# A minibinder for a Streptomyces STAS domain-containing protein

The starting design was a 63-residue helical minibinder, set against a STAS domain-containing protein from Streptomyces.

Target sequence: MESPKVTVRSDADGVYVVSCAGEFDQDTIGELGTICARLDSGAKLLVLDVKNVAFADSSFLNTLIRLRNTRPLVLEGPLPDQLSRLLTLTGALGLFEMRDDDAQAS

Starting binder: SYFRLNLIKKLFYEFYKANPGKSEDELIDEFLEKYKGELFEPEHREEDRRIVRGIARDVLRSL

Predicted structure:
């Protein structure tokens, strides 16, 4: 199992980018939740950079939904194939606003 | 919200009840086979299996 890594950077005033790498399930999702909770009072926009997520399951999806429901959230892609599969399979793909450096090419 | 996740959870729970005595791995693999071509794609079998395992654990822990 690839250990998860969650890092944070400030992109602009009130905009934070949280980068997720590795495998996220019920046993490993807690750090993401903790980090995002520490940002709540200061964040105007949360950007989750998911391009290096190696695996995600419904616990990751549930965390994304909770974050989306409590503050402005954007996913930064491209989506890894497995994460795209999770979102397509569960019907959640349309819930999230996407940010992608190659949006013109898409 | 129109999550197929809730549908998949319901279908898995009904499958679990219909198949007493089976291990978690047996239930997952048989569930994937039952809905192959509908919910799950053969070319994504291992990805779908890992996703279903997470769903199964969520459903069974709630019991």
């Amino acid at each position: 199992m690839e250990s998860p890594k969650v890092t944070v950077r400030s992109d602009a005033d009130g905009v934070y980018v949280v980068s997720c790498a590795g495998e996220f399930d019920q046993d490993t999702i807690g750090e993401l939740g903790t980090i995002c909770a520490r940002l709540d009072s200061g964040a105007k926009l949360l950007v989750l950079d998911v391009k290096n997520v190696a695996f995600a399951d419904s616990s990751f999806l549930n965390t994304l939904i909770r974050l989306r429901n409590t503050r402005p959230l954007v996913l930064e892609g491209p989506l890894p194939d497995q994460l795209s599969r999770l979102l397509t399979l569960t019907g959640a793909l349309g819930l999230f606003e996407m940010r992608d450096d190659d949006a013109q090419a898409s | 919200s129109y999550f197929r996740l809730n549908l998949i959870k319901k279908l898995f729970y009904e499958f679990y009840k219909a198949n007493p005595g089976k291990s978690e791995d047996e239930l997952i693999d048989e569930f994937l086979e039952k809905y192959k071509g509908e919910l799950f794609e053969p070319e994504h079998r291992e990805e779908d299996r890992r996703i279903v395992r997470g769903i199964a654990r969520d459903v069974l822990r709630s019991l």

The binder's first helix lay across the target's Ser58, Leu89 and Thr90. A binder loop running through Phe40 and Glu41 met target Arg85 and Leu89, while the third helix reached target Glu23, Gln26, Phe55, Gln82, Arg85 and Leu86. All structures and effects on binding here are a prediction model's estimates, and none was measured.

Mutant 1. Put simply, valine in place of Leu27 was predicted to leave the binder holding the target much as before. Neither side chain made steady contact with the target from this position in the second helix, which probably explains the indifference. The starting design remained the current lead.

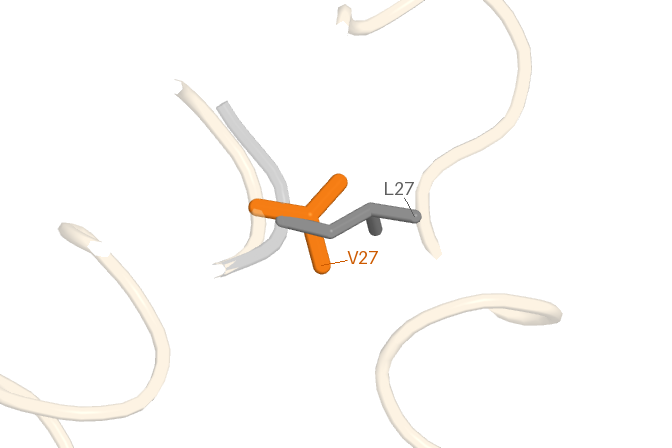
Valine in place of binder Leu27, with the old side chain gray and the new one orange; target residues, blue in these close-ups, are too distant to appear here. Dashes in these pictures mark polar contacts in a single prediction; the text counts only contacts that most of the models share.

Mutant 2. Leucine in place of Tyr2 was likely an improvement. The tyrosine, in the binder's N-terminal loop, had only grazed target Gly91, whereas leucine settled against target Ile65 and Leu95. An aliphatic side chain seemed to suit this greasy patch better than a large ring with a polar tip. This mutant became the current lead.

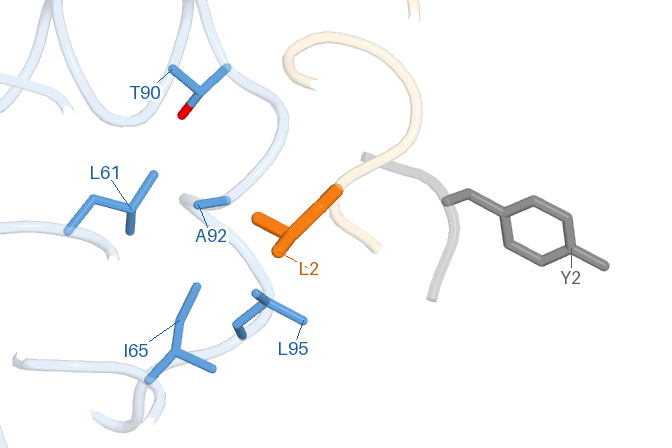
Leucine in place of Tyr2 near target Leu61, Ile65 and Leu95, with the old binder laid onto the new pose.

Mutant 3. With proline in place of Phe40, predicted binding trailed far behind that of the current lead. The phenylalanine had rested on target Leu89, and the mutant could not be placed reliably on the target. Proline both removes the aromatic surface and restricts the loop's backbone, and either may have mattered.

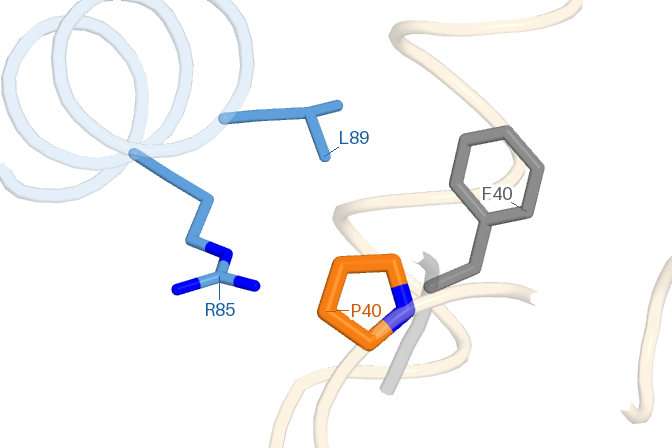
Proline in place of Phe40, with target Arg85 and Leu89.

Mutant 4. With tyrosine in place of Leu2 and leucine in place of Ile8, modelled binding deteriorated. Position 2 gave up target Ile65 and Leu95, and binder Glu41 lost its salt bridge to target Arg85. Leu8, in the first helix, kept target Leu89 and added Thr90. Undoing the gain of mutant 2 could account for the decline, leaving the effect of Leu8 unknown.

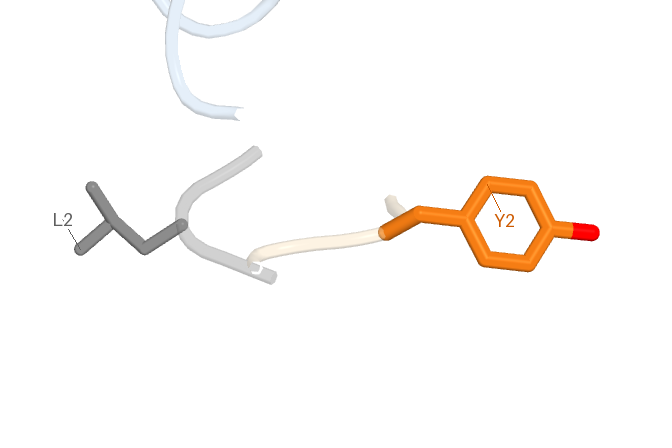
Tyrosine in place of Leu2, with the old binder laid onto the new pose and no target residue near enough to draw.

Mutant 5. Phenylalanine in place of Leu5, together with alanine in place of Gly54, probably made a much worse binder. Leu5 had lain against target Thr90 and shared a backbone hydrogen bond with it, while Gly54, in the third helix, skimmed target Asp57 and Ser58. Both changes added bulk, but no dependable pose emerged, and this mutant alone could not separate their effects.

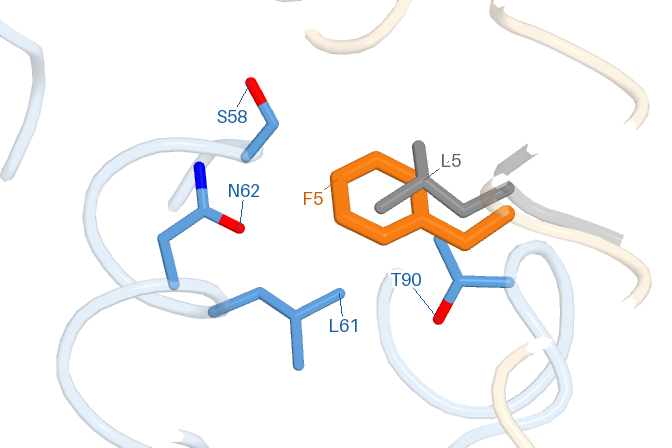
Phenylalanine in place of Leu5, with target Ser58, Leu61, Asn62 and Thr90.

Mutant 6. For serine in place of Leu2, the computed verdict on binding was strongly unfavorable. The model no longer found a convincing position for the binder. A small polar side chain presumably could not cover target Ile65 and Leu95 as leucine had.

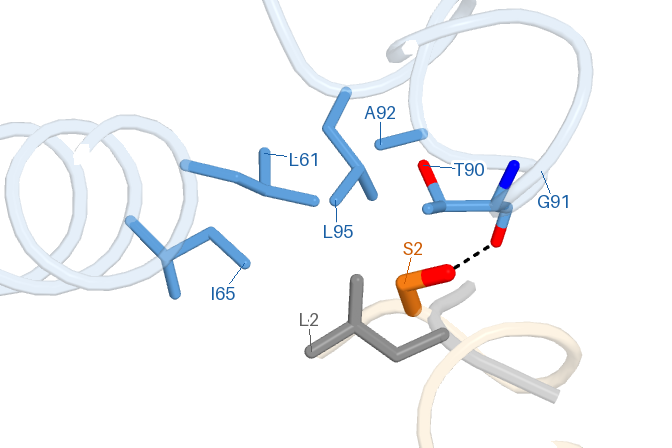
Serine in place of Leu2, with target residues including Ile65 and Leu95.

Mutant 7. Glycine in place of Leu2 was predicted to make the binder stick far less tightly. It left target Ile65 and Leu95 and only brushed Thr90 and Gly91. Binder Leu5 picked up target Ser58, but this evidently did not make up for the missing hydrophobic side chain.

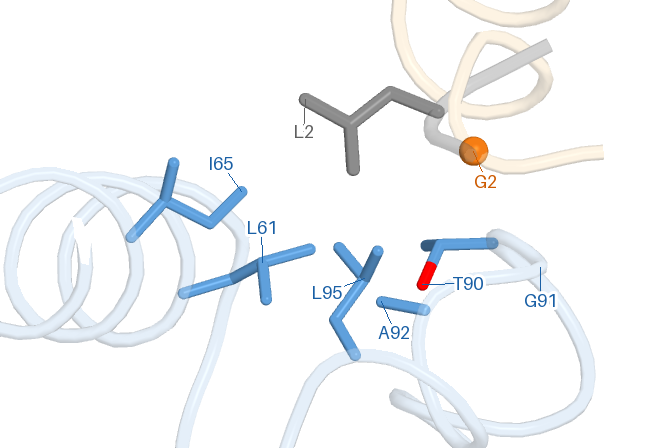
Glycine in place of Leu2, with target Ile65, Thr90, Gly91 and Leu95 among the residues drawn.

Mutant 8. Asparagine in place of Asp48 plus glutamate in place of Arg50 was likely a major setback, and the binding pose became uncertain. These third-helix residues had formed salt bridges, Asp48 with target Arg85 and Arg50 with target Glu23. The pair of changes neutralized one charge and reversed the other, which could repel Glu23, though their separate costs were not resolved.

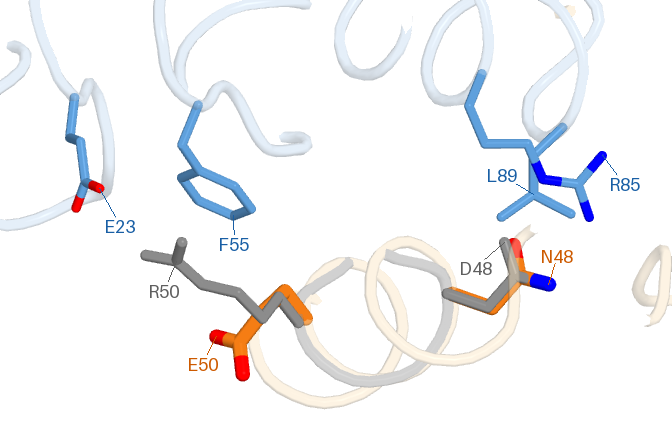
Asparagine in place of Asp48 and glutamate in place of Arg50, laid onto the earlier pose beside target Glu23, Phe55, Arg85 and Leu89.

Mutant 9. With tyrosine in place of Ile55, predicted binding resembled that of the current lead. The larger third-helix side chain leaned on target Ser58, which isoleucine had scarcely reached. Elsewhere, binder Leu2 lost target Ile65, and binder Leu5 traded target Thr90 for Ile65 and Leu95. Gains and losses seemed to cancel, and the change was not kept.

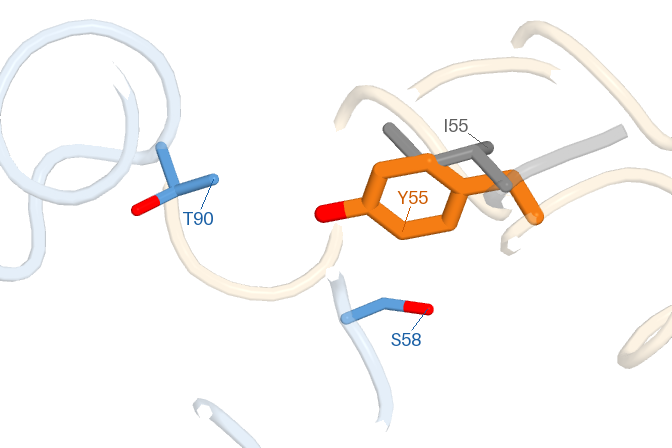
Tyrosine in place of binder Ile55, with target Ser58 and Thr90.

Mutant 10. After asparagine was put in place of Arg4, modelled binding deteriorated sharply, with no trustworthy pose. From the first helix, arginine had hydrogen-bonded to the backbone of target Leu89 and lain along Thr90 and Gly91. Asparagine was probably too short to do the same at this end of the target helix.

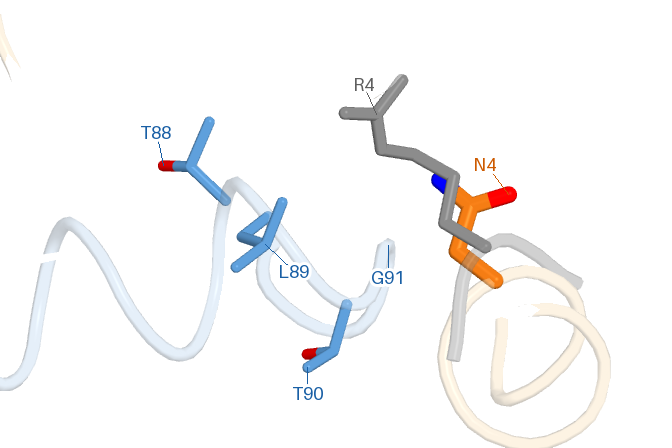
Asparagine in place of Arg4, with target Thr88, Leu89, Thr90 and Gly91.

Mutant 11. Methionine in place of Arg50 probably gave a far weaker binder. It preserved the packing against target Phe55 but could not form the salt bridge to target Glu23. This suggested that the positive charge mattered here, and that a long nonpolar chain was not enough.

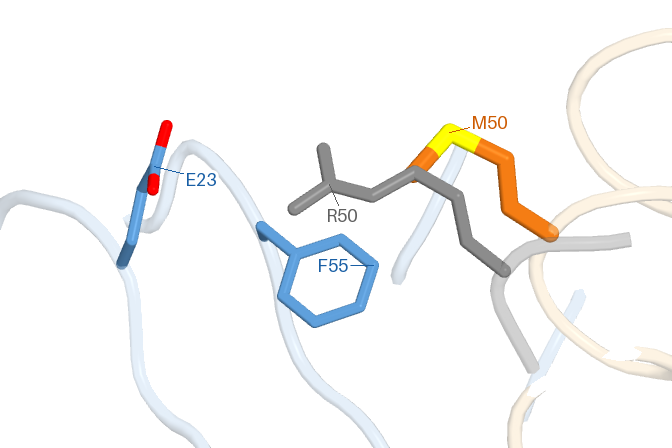
Methionine in place of Arg50, with target Glu23 and Phe55.

Mutant 12. For phenylalanine in place of Leu5 on its own, the computed verdict was favorable. The ring kept both interactions with target Thr90 and extended to Ser58, Leu61 and Asn62, apparently filling space that leucine had left open. Binder Gly54 gained a backbone hydrogen bond to target Ser58, while binder Arg61 lost its bond to target Gln26. The loss in mutant 5 therefore pointed to Ala54, alone or combined with the ring. This mutant became the current lead.

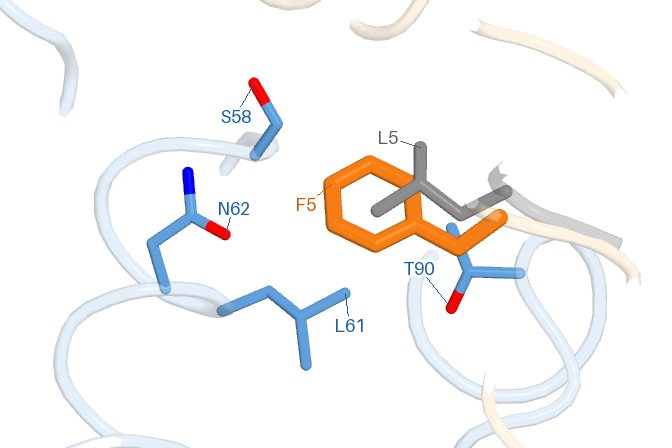
Phenylalanine in place of Leu5, beside target Ser58, Leu61, Asn62 and Thr90.

Mutant 13. Leucine in place of Ser1 and methionine in place of Arg57 were together predicted to loosen the binder's hold greatly. Leu1 reached target Leu95 but lacked the backbone hydrogen bond that serine had made with target Gly91. In the third helix, Arg57 had been at the fringe of target Gln26 and Asp27, and methionine only grazed Gln26. The lost bond was a plausible cause, but neither change was isolated.

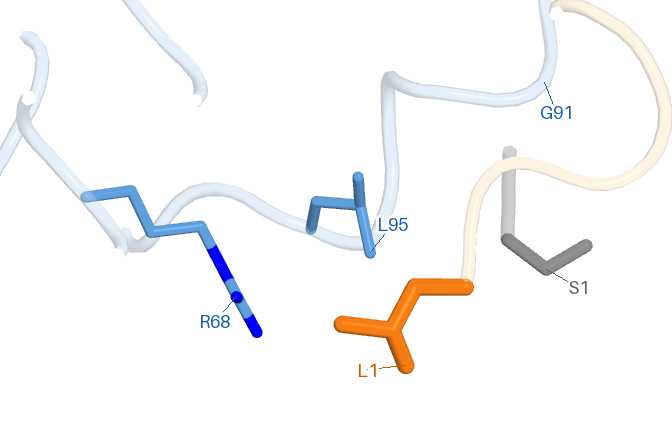
Leucine in place of Ser1, with target Arg68, Gly91 and Leu95.

Mutant 14. Serine in place of Gly54 was likely a setback. Where glycine had made a backbone hydrogen bond to target Ser58, serine bonded to both that residue's side chain and its backbone, and pressed against target Asp57. The added contacts did not explain the decline. Taken with mutant 5, it suggested that even a small side chain crowded this close approach.

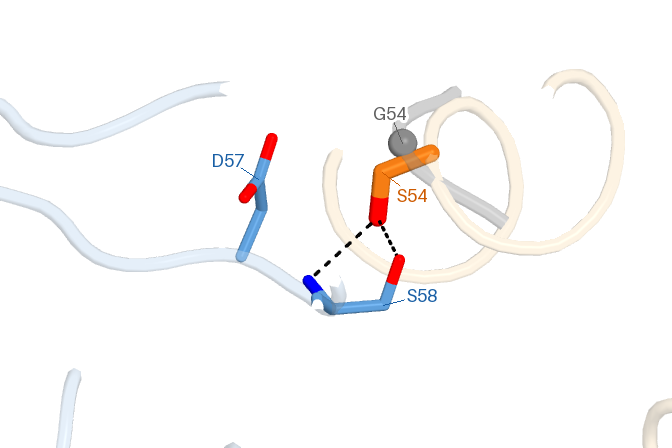
Serine in place of Gly54, with target Asp57 and Ser58.

Mutant 15. With leucine in place of Ile51, expected binding was on a par with that of the current lead. This third-helix residue moved from target Leu86 and Leu89 to Phe55 and Asp57. Binder Leu39 took over from Phe40 on target Leu89, and binder Glu47 gained a salt bridge to target Arg85. The exchange appeared even, and isoleucine stayed.

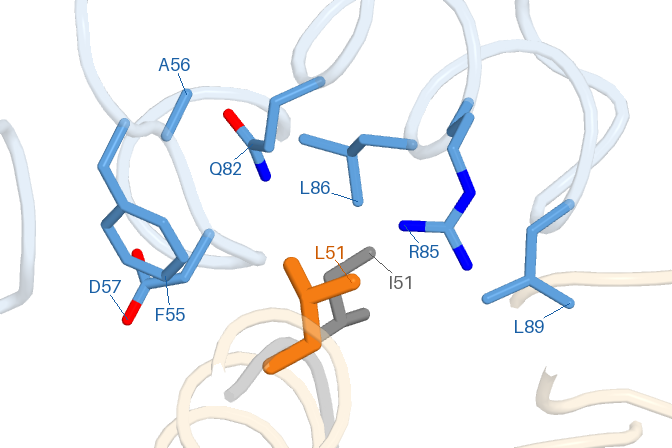
Leucine in place of Ile51, with target residues including Phe55, Asp57, Leu86 and Leu89.

Mutant 16. With aspartate in place of Glu41 and alanine in place of Arg61, modelled binding improved. Either acid at loop position 41 only skirted target Arg85, and alanine gave up a marginal contact with target Gln26. Binder Glu47 gained a salt bridge to Arg85, while binder Ile51 left target Leu89. The new bridge may have helped, but neither change could be credited alone. Both were carried into the current lead.

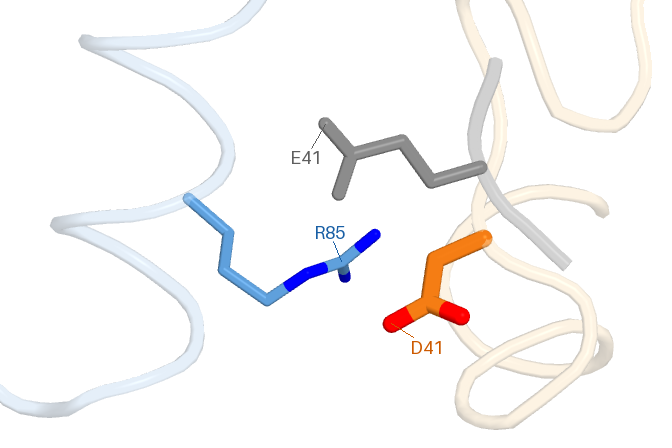
Aspartate in place of Glu41, with target Arg85.

Mutant 17. Aspartate in place of Ser1 probably made a much poorer binder. The backbone hydrogen bond to target Gly91 disappeared, leaving only light contact with Gly91 and Leu95, although binder Leu2 gained target Ala92. As in mutant 13, a larger first residue came with loss of that bond, suggesting that serine let the terminus sit properly.

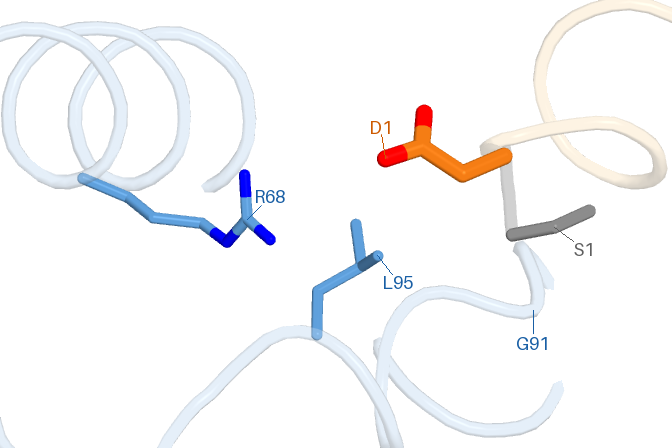
Aspartate in place of Ser1, with target Arg68, Gly91 and Leu95.

Mutant 18. For glutamine in place of Leu2 with lysine in place of Arg4, the predicted verdict was heavily unfavorable. Glutamine abandoned target Ile65 and Leu95. Lysine still lay along target Thr90 and Gly91, but a backbone bond to Thr90 replaced arginine's bond to Leu89, and binder Ser1 lost its bond to Gly91. The earlier position 2 mutants made glutamine a likely contributor, while lysine's share remained unknown.

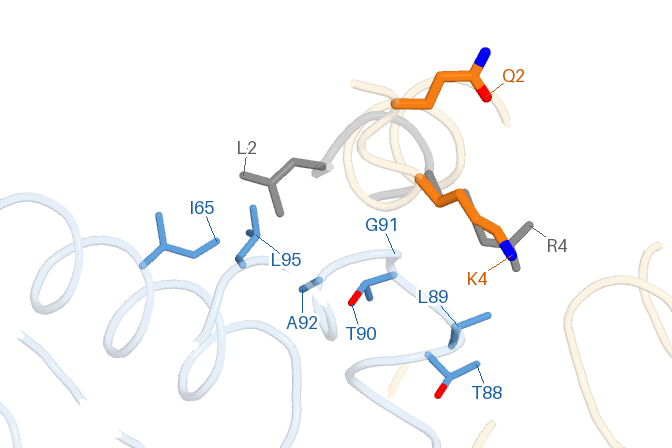
Glutamine in place of Leu2 and lysine in place of Arg4, with target residues including Ile65, Leu89, Thr90 and Leu95.

Mutant 19. Valine in place of Ile51 was predicted to make the binder stick more tightly. Both residues sat against target Phe55 and Leu86, so the contacts offered no explanation. The smaller side chain may simply have fitted more comfortably. This mutant became the current lead.

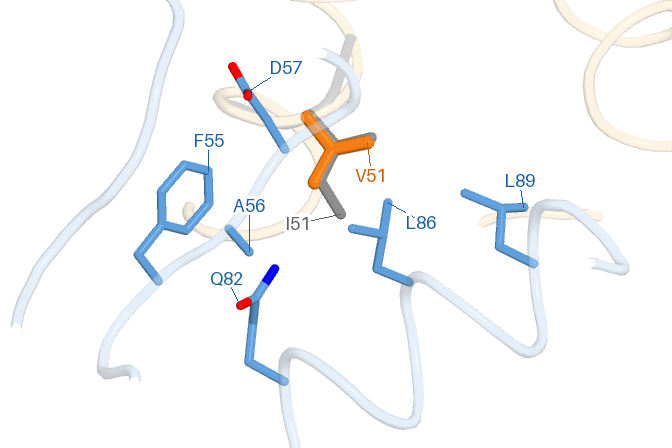
Valine in place of Ile51, with target residues including Phe55, Leu86 and Leu89.

Mutant 19 was the best design overall, carrying Leu2, Phe5, Asp41, Val51 and Ala61. Its interface was modelled with confidence, and its predicted binding was far better than that of the starting design.

Final binder: SLFRFNLIKKLFYEFYKANPGKSEDELIDEFLEKYKGELFDPEHREEDRRVVRGIARDVLASL

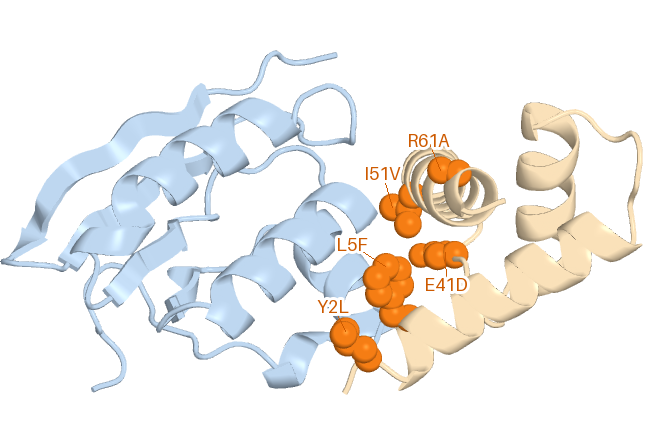
The final complex, with the target pale blue, the binder pale orange and side chains that differ from the start shown as orange spheres.

The predictions favored a binder that covered the target's hydrophobic surface from the N-terminal end, with leucine at position 2 on target Ile65 and Leu95, and phenylalanine at position 5 among target Ser58, Leu61, Asn62 and Thr90. Binder Ser1 and Arg4 added hydrogen bonds to the target backbone at Gly91 and Leu89. Binder Ile8, Leu39 and Phe40 surrounded target Leu89.

Along the third helix, the predictions favored a compact valine at position 51 against target Phe55 and Leu86, glycine at 54, and complementary charges: binder Arg50 for target Glu23, and binder Glu47 and Asp48 for target Arg85. They argued against tyrosine, glycine or a polar residue at position 2, a larger residue at 1, a short one at 4, proline at 40, an added side chain at 54, and loss of the positive charge at 50.